Q: The target is the cyclophilin TM1367-like domain-containing protein, from bacteria.

Target sequence: MAPRLRLRIGEVEAVVELNETETARALYESAPFESVAETWGDEVYFSTPVSKGLEEGHAKEVVELGEVGYWPPGRAMCLFFGPTPVSGPGEIRPASAVTIVGRLVTDPEELRKVKDGDPIKVEREEG

Starting antibody Fv: VH: QVQLVQSGAEVKKPGASVKVSCKAFGYTLRKGYMHWVRQAPGQGLEWVGWINLRVAITNYAQKFQGRVTMTRDTSISTAYMELSRLRSDDTAVYYCARDWWLGLGREIWGQGTMVTVSS VL: DIQMTQSPSSVSASVGDRVTIACRASESVYNFLNWYQQRPGKAPQLLIYAATRLRSGVPSRFSGSGSGTDFTLTINSLQPEDFATYYCQQNNEFPLTFGGGTKLEIK

Backbone model:
């Protein structure tokens, strides 16, 4: 079973199903941890304990709805639920390339309830 | 108009500590990253670390781990870098640099703080 | 750590000249590459980010190119204010690292 993280973001709960990347494995192993959620258009992101550059073969500059990325400059997990301020028509574009580390199992639209500055707890979840 | 203003020059003896301040004007320190970068006289630039201004999570270059502490006080819009157990090769200008909005070309730098470590 | 190698370490040139400065990373940094200008006695200033994107307010005579490990800063038609030291810097992996600098001097 693919490993999962449970994110408690203010009053919102989200579940991320992680892929097989080394970055995803490092994120899983770093849990549990706490952070603060920040918003940027229809993106929620937060700093993590993981320090890695982009992972070859898994980097994307344009992402799909509900994909979860890792952004090296901020050591951040990124949750995409719609366009960002730099997105063109019909695309979801991070500030710069991210490693794709998984997908939201939870309906991405639930993340619209997250407020900038909401506390976040990240925990391992059994699948 | 956003501006970062750093504390004045310092002269320290080996073994001492120094705490450099970096105050933001025209903006609050509630988002983004404050980087600290140093430059020894006549030398290039060296990254010391950053602090996430929202959360206060820090990230230090390994060579400074255990000697550097970065903090911020959002109530007075000021970030700090403290470097302990100073040695002569810590003599440098120390810059704060704020990265606005995920590195989208909106970076600003303080004027620098000269720290001289001599016996 | 990712080592950034700049060449040349210094260049003598005249106003109106075209100058190129090379930067090589020891491993791929993708487009996570910045260029800085530092005038004597001043803090560095960002010129180019994401390898090719000019910071707002930077003259179009500056351009950046490259990706992966090999990058170039080009300055067309040098102006008196362009005589400074230039640094590349990668931000793909920590610690963030700078090139050794290229000092551009008036001939």
């Amino acid at each position: 079973m693919a490993p999962r993280l449970r994110l408690r973001i203010g009053e919102v709960e989200a579940v991320v199903e992680l892929n097989e990347t080394e970055t995803a494995r490092a994120l899983y192993e770093s849990a549990p941890f706490e952070s603060v959620a920040e918003t940027w258009g229809d993106e929620v992101y937060f700093s993590t304990p993981v320090s890695k550059g982009l992972e070859e073969g898994h980097a994307k500059e344009v992402v799909e709805l509900g994909e979860v990325g890792y952004w090296p400059p901020g050591r951040a997990m990124c949750l995409f639920f719609g366009p960002t301020p730099v997105s063109g028509p019909g695309e979801i574009r991070p500030a710069s390339a991210v490693t794709i580390v998984g997908r939201l199992v939870t309906d991405p639209e639930e993340l619209r309830k997250v407020k900038d500055g909401d506390p976040i707890k990240v925990e391992r979840e059994e699948g | 108009q956003v501006q970062l203003v750093q504390s004045g020059a310092e002269v320290k003896k080996p073994g001492a500590s120094v705490k450099v301040s970096c105050k933001a004007f025209g903006y609050t320190l509630r988002k983004g990253y404050m980087h600290w970068v140093r430059q020894a006289p006549g030398q290039g630039l060296e990254w010391v670390g950053w602090i996430n201004l929202r959360v206060a999570i820090t990230n230090y270059a390994q060579k400074f781990q255990g000697r550097v502490t970065m903090t911020r006080d959002t109530s007075i819009s000021t970030a700090y870098m403290e470097l302990s157990r100073l040695r002569s090769d810590d003599t440098a200008v120390y810059y704060c640099a704020r990265d606005w909005w995920l590195g989208l070309g909106r970076e600003i730098w303080g004027q620098g703080t000269m720290v001289t470590v001599s016996s | 750590d990712i080592q950034m190698t700049q060449s040349p370490s210094s260049v003598s040139a005249s106003v109106g000249d075209r100058v190129t400065i090379a930067c090589r990373a020891s491993e791929s940094v993708y487009n996570f590459l910045n260029w800085y200008q530092q005038r004597p006695g001043k803090a560095p200033q960002l010129l180019i980010y994401a390898a090719t994107r000019l910071r707002s307010g930077v003259p179009s005579r500056f351009s950046g190119s490259g990706s992966g490990t090999d990058f170039t800063l080009t300055i067309n038609s040098l102006q008196p204010e362009d005589f400074a030291t230039y640094y590349c810097q990668q931000n793909n992996e920590f610690p963030l690292t700078f090139g050794g600098g290229t000092k551009l001097e008036i001939k």

A: None of these binders has been made or assayed; their structures and binding effects are all predictions.

Q: Each chain is numbered sequentially, with H: and L: marking the antibody's heavy and light chains and no prefix for the target. The first trial is H:V55→L in CDR-H2, where the valine rests against V36. What happens?

A: Predicted affinity falls sharply against the start, which remains the reference, the best design so far. The variant cannot be placed reliably on the target, so it is only an inference that leucine is too long for this spot.

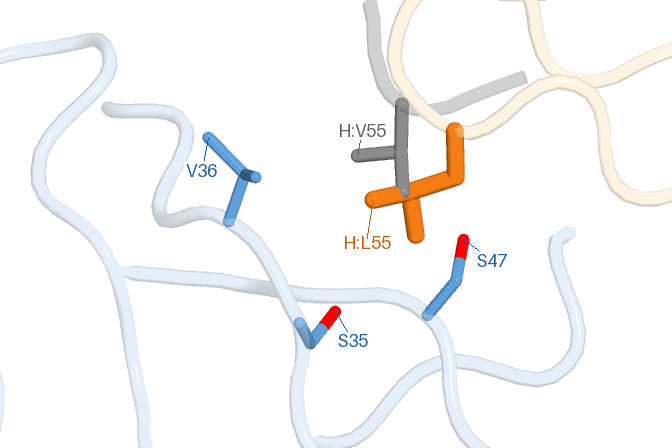
H:V55→L beside S35, V36 and S47, with the old side chain gray, the new one orange and target residues blue. Only one of the repeated predictions is pictured each time, with dashes for its possible hydrogen bonds; some don't hold up in repeat predictions, and the text doesn't count them.

Q: H:K31 in CDR-H1 forms salt bridges with E38 and D116. What does H:K31→N do?

A: It is predicted to weaken binding greatly. Again no dependable bound structure emerges, but a short, neutral amide probably cannot replace a positive charge reaching toward these acids.

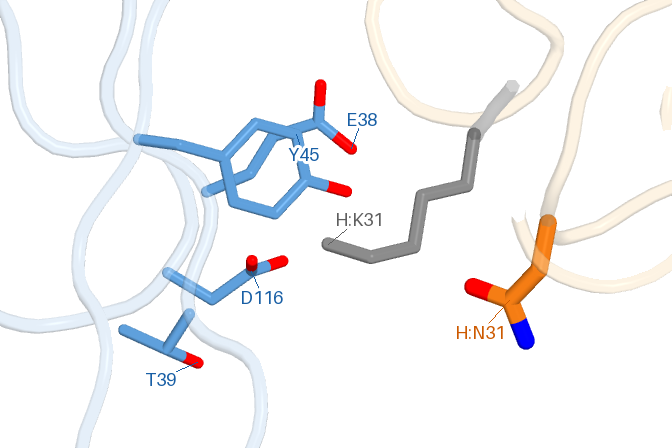
H:K31→N with target residues E38, T39, Y45 and D116.

Q: And H:W50→E? This CDR-H2 tryptophan lies against G74 and hydrogen-bonds to the P73 backbone.

A: Predicted binding is reduced. Glutamate makes a salt bridge with R75, while H:N59 loses its contact with R75 and L:F94 with P73. The new charge pair, even with polar contacts gained elsewhere, apparently does not repay the loss of the indole ring.

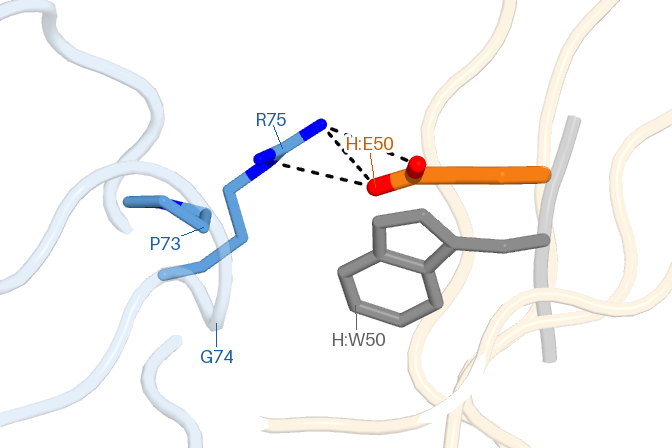
H:W50→E next to P73, G74 and R75.

Q: H:I57, also in CDR-H2, only grazes S35, S47 and R75. How does H:I57→Q fare?

A: The variant is expected to be a much weaker binder. Glutamine brushes S47 and T48, and although hydrogen bonds appear elsewhere, H:W50 loses its hold on P73 and G74. The isoleucine may serve mainly to position that tryptophan.

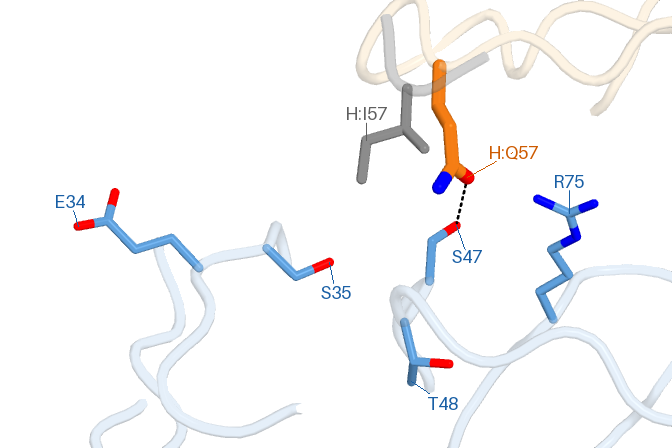
H:I57→Q among E34, S35, S47, T48 and R75.

Q: What about H:Y33→S, at a CDR-H1 tyrosine that sits against W71 and G74?

A: Predicted affinity falls steeply. Serine makes no lasting contact with the target, and H:W50 and H:N59 lose contacts too. The ring probably both covers target surface and braces its neighbors.

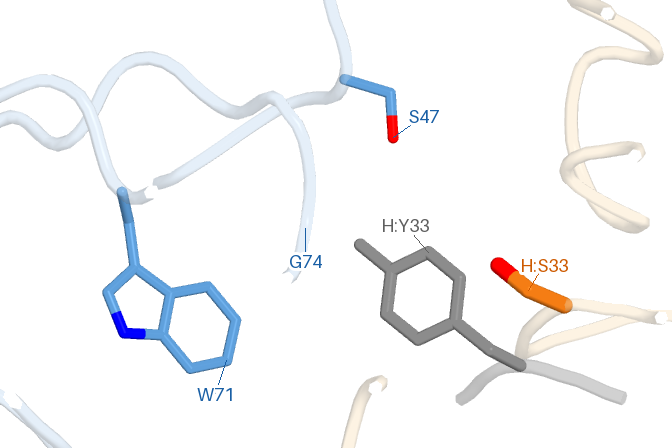
H:Y33→S near S47, W71 and G74.

Q: In CDR-L3, L:N91 lightly touches P73. What follows from L:N91→L?

A: Predicted binding is improved, and this variant becomes the reference. Leucine touches P73 just as lightly, so the contacts do not explain the gain. A nonpolar side chain may simply suit the space beside a proline better.

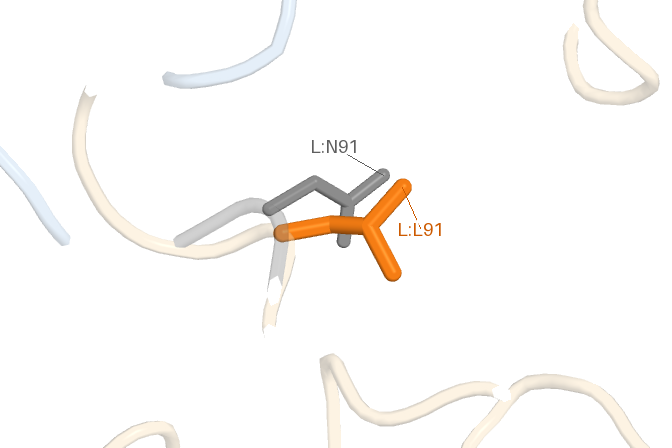
L:N91→L, with no target residue near enough to be drawn.

Q: In the same loop, L:F94 leans on P73 and R75. What is the effect of L:F94→G?

A: It is predicted to impair binding severely. Glycine keeps no stable contact, and among shifts farther away, H:K31 loses its salt bridge with E38. Removing the ring likely leaves a gap and loosens the loop.

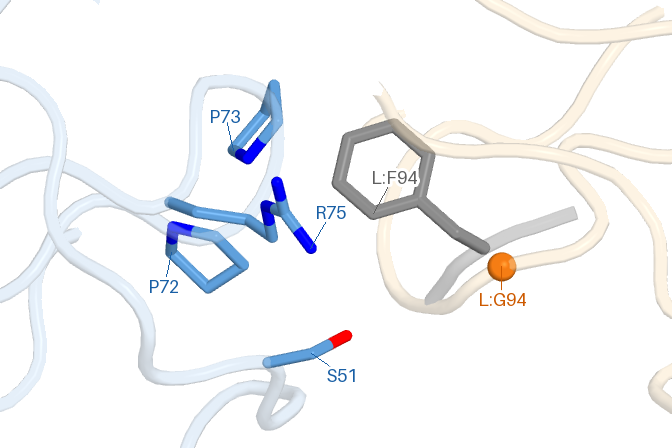
L:F94→G with S51, P72, P73 and R75.

Q: And if that ring against P73 and R75 gives way to isoleucine, L:F94→I?

A: Predicted binding is again far below the reference. Isoleucine reaches R75 but not P73, which suggests that hydrophobicity alone is insufficient and that the side chain must also engage the proline.

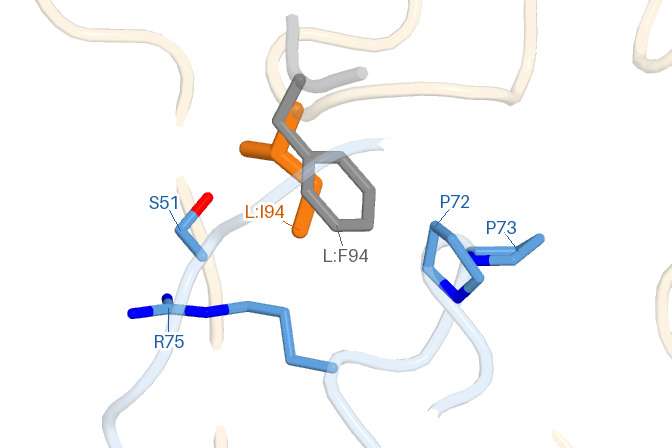
L:F94→I beside S51, P72, P73 and R75.

Q: H:G103 in CDR-H3 has no persistent contact with the target. What does H:G103→D bring?

A: Predicted affinity rises, and the change joins L:N91→L in the reference. Aspartate has no persistent contact either, but L:Y30 now meets A97 and E61, hydrogen-bonding to the latter. The benefit seems indirect, perhaps through a less flexible CDR-H3 that seats the antibody differently.

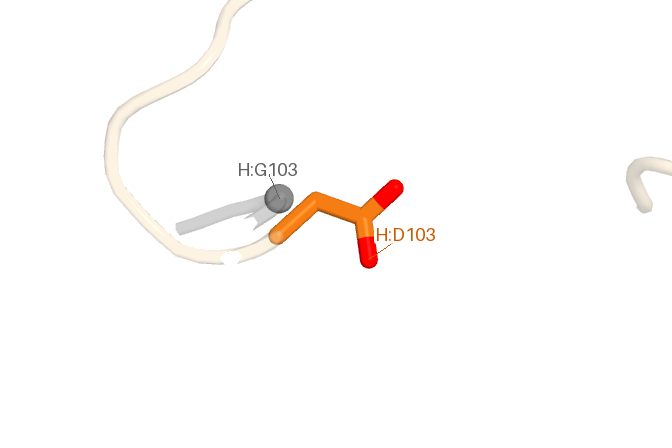
H:G103→D, with no target residue within drawing range.

Q: Its neighbor H:L102 now contacts W40 and Y45, and its backbone hydrogen-bonds to W40. How does H:L102→Y compare?

A: This is expected to be a weaker binder. Tyrosine still touches W40 but gives up Y45 and the hydrogen bond, while L:Y30 loses A59 and E61. The larger ring may push the loop out of position.

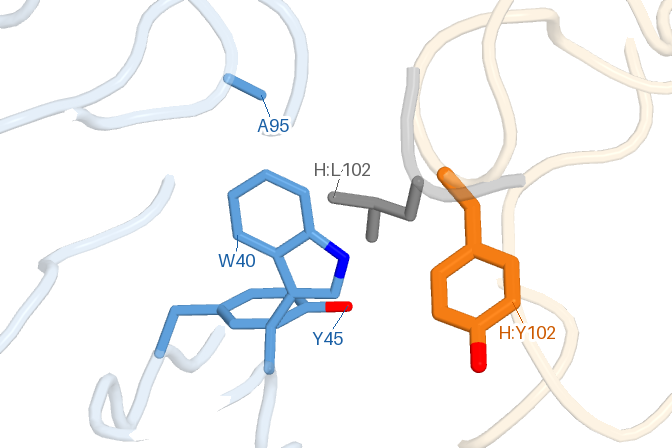
H:L102→Y near W40, Y45 and A95.

Q: H:N59 in CDR-H2 lies alongside R75. What happens with H:N59→W?

A: The change is predicted to weaken binding. Tryptophan settles against S51 instead, and hydrogen bonds from H:K31, H:W50 and H:N52 disappear, despite new polar contacts elsewhere. Its bulk plausibly displaces the heavy-chain loops.

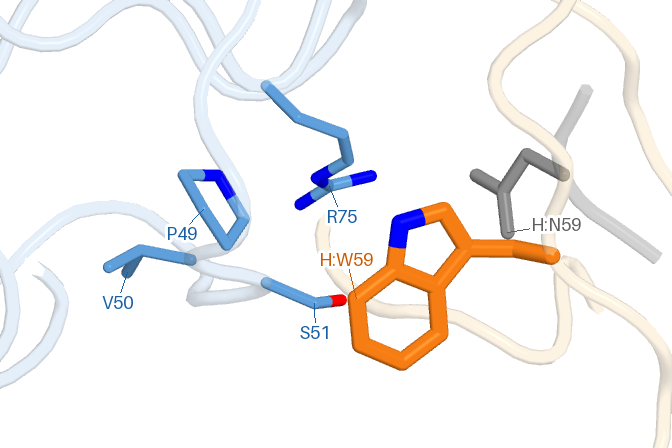
H:N59→W with P49, V50, S51 and R75.

Q: Back at L:F94, which covers P73 and R75, what does L:F94→Q do?

A: Predicted affinity falls, though the drop is smaller than with glycine or isoleucine. Glutamine keeps the R75 contact and hydrogen-bonds to the backbone of P72 and P73. Those bonds may partly compensate for the missing aromatic face.

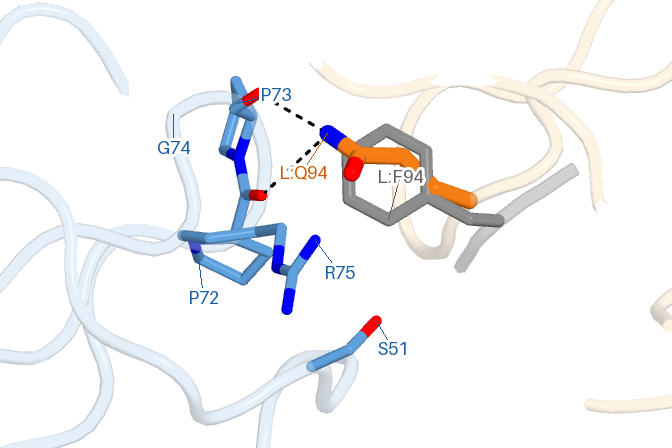
L:F94→Q among S51, P72, P73, G74 and R75.

Q: H:Y33→W replaces the ring that meets W71 and G74. With what result?

A: Predicted binding is essentially unchanged, so the reference keeps tyrosine. Tryptophan holds the same contacts and adds Y45, while L:Y30 loses its packing against E61. Taken with serine, this suggests that an aromatic ring matters here but extra size adds little.

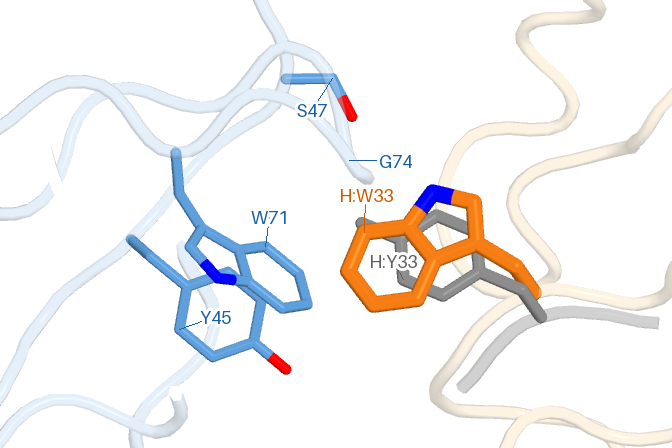
H:Y33→W beside Y45, S47, W71 and G74.

Q: In the reference, H:K31 pairs with E38 and D116 and hydrogen-bonds to the T39 backbone. What about H:K31→T?

A: Predicted binding is greatly reduced. Threonine has no stable target contact, and H:W101 and L:Y30 each lose some of theirs. As with asparagine, the likely cause is the loss of lysine's charge and reach.

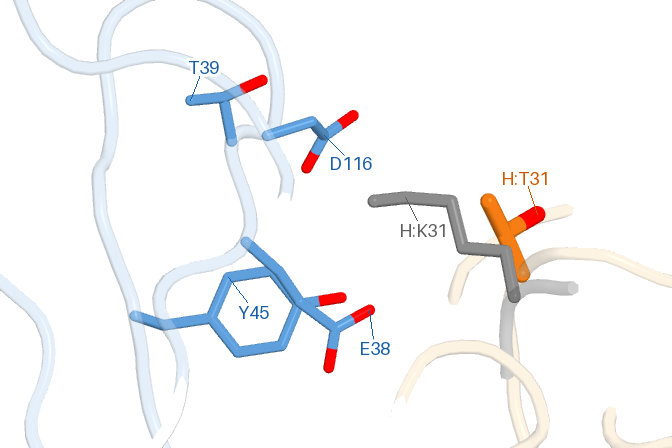
H:K31→T near E38, T39, Y45 and D116.

Q: How does H:W50→L fare, given the tryptophan's contact with G74 and its bond to the P73 backbone?

A: It is predicted to impair binding badly. Leucine does not stay in touch with the target, and the hydrogen bond to E61 passes from L:Y30 to L:N31. Like glutamate, leucine lacks the indole's broad face and NH donor, and it offers no salt bridge in return, which may explain the larger drop.

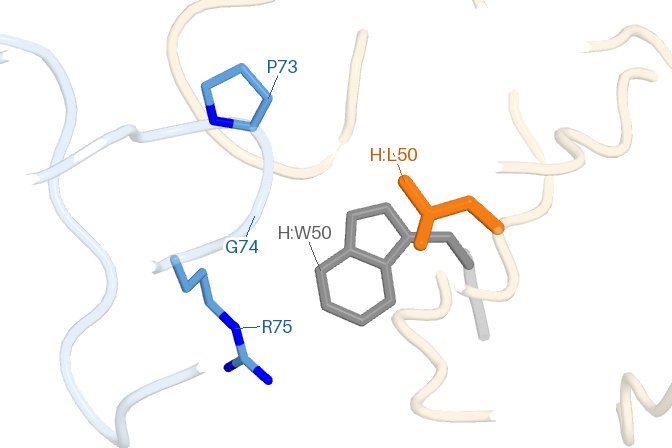
H:W50→L with P73, G74 and R75.

Q: L:F32 in CDR-L1 nestles among L54, P72, P73, S96 and A97. What does L:F32→L do?

A: It is predicted to strengthen binding and is carried into the reference. Leucine touches the same residues. Elsewhere, H:W100 gains contact with W71 as H:Y33 loses it, and the H:R54 salt bridge moves from D116 to E38. The smaller side chain may fit this hollow more comfortably and let the other loops resettle.

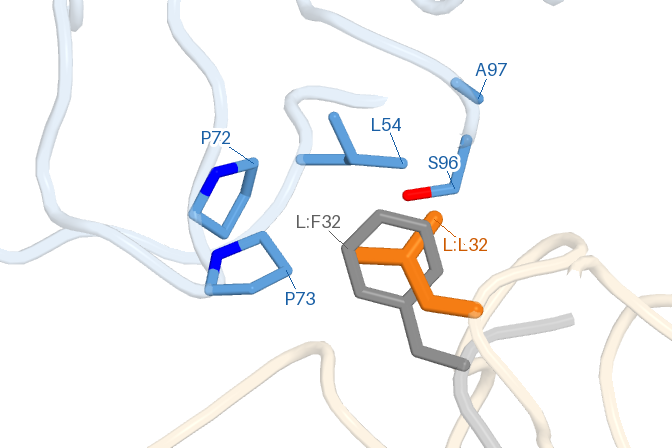
L:F32→L among L54, P72, P73, S96 and A97.

Q: Which design is best overall?

A: The one combining L:N91→L, H:G103→D and L:F32→L, which is expected to be a much stronger binder than the start and has a confidently predicted interface.

Final sequence: VH: QVQLVQSGAEVKKPGASVKVSCKAFGYTLRKGYMHWVRQAPGQGLEWVGWINLRVAITNYAQKFQGRVTMTRDTSISTAYMELSRLRSDDTAVYYCARDWWLDLGREIWGQGTMVTVSS VL: DIQMTQSPSSVSASVGDRVTIACRASESVYNLLNWYQQRPGKAPQLLIYAATRLRSGVPSRFSGSGSGTDFTLTINSLQPEDFATYYCQQLNEFPLTFGGGTKLEIK

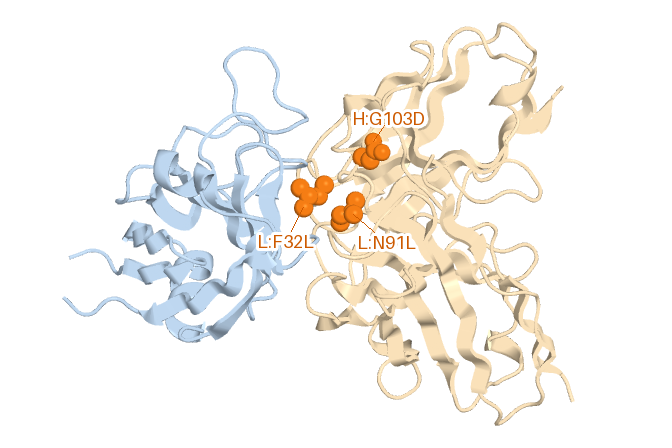
The whole final complex, with the target pale blue, the binder pale orange and side chains that differ from the start as orange spheres.

Q: What does this target want from a binder?

A: The predictions favor a long, positive side chain at H:31, facing E38 and D116, and aromatic rings around the stretch from W71 to R75: tyrosine or tryptophan at H:33, tryptophan at H:50 and phenylalanine at L:94. Leucine suits L:32 and L:91, both against P73 in the final structure, and aspartate is preferred to glycine at H:103, probably for indirect reasons. H:W100, H:W101, H:R54 and L:Y30 also line the interface, though no trial varies them.

The predictions disfavor larger residues in place of H:V55, H:N59 and H:L102, short neutral ones at H:31, and glutamine at H:57, little as that position touches the target. They also argue against trading the rings at H:50 and L:94 for a new salt bridge or hydrogen bonds, since close fit appears to count for more there than added polar contacts.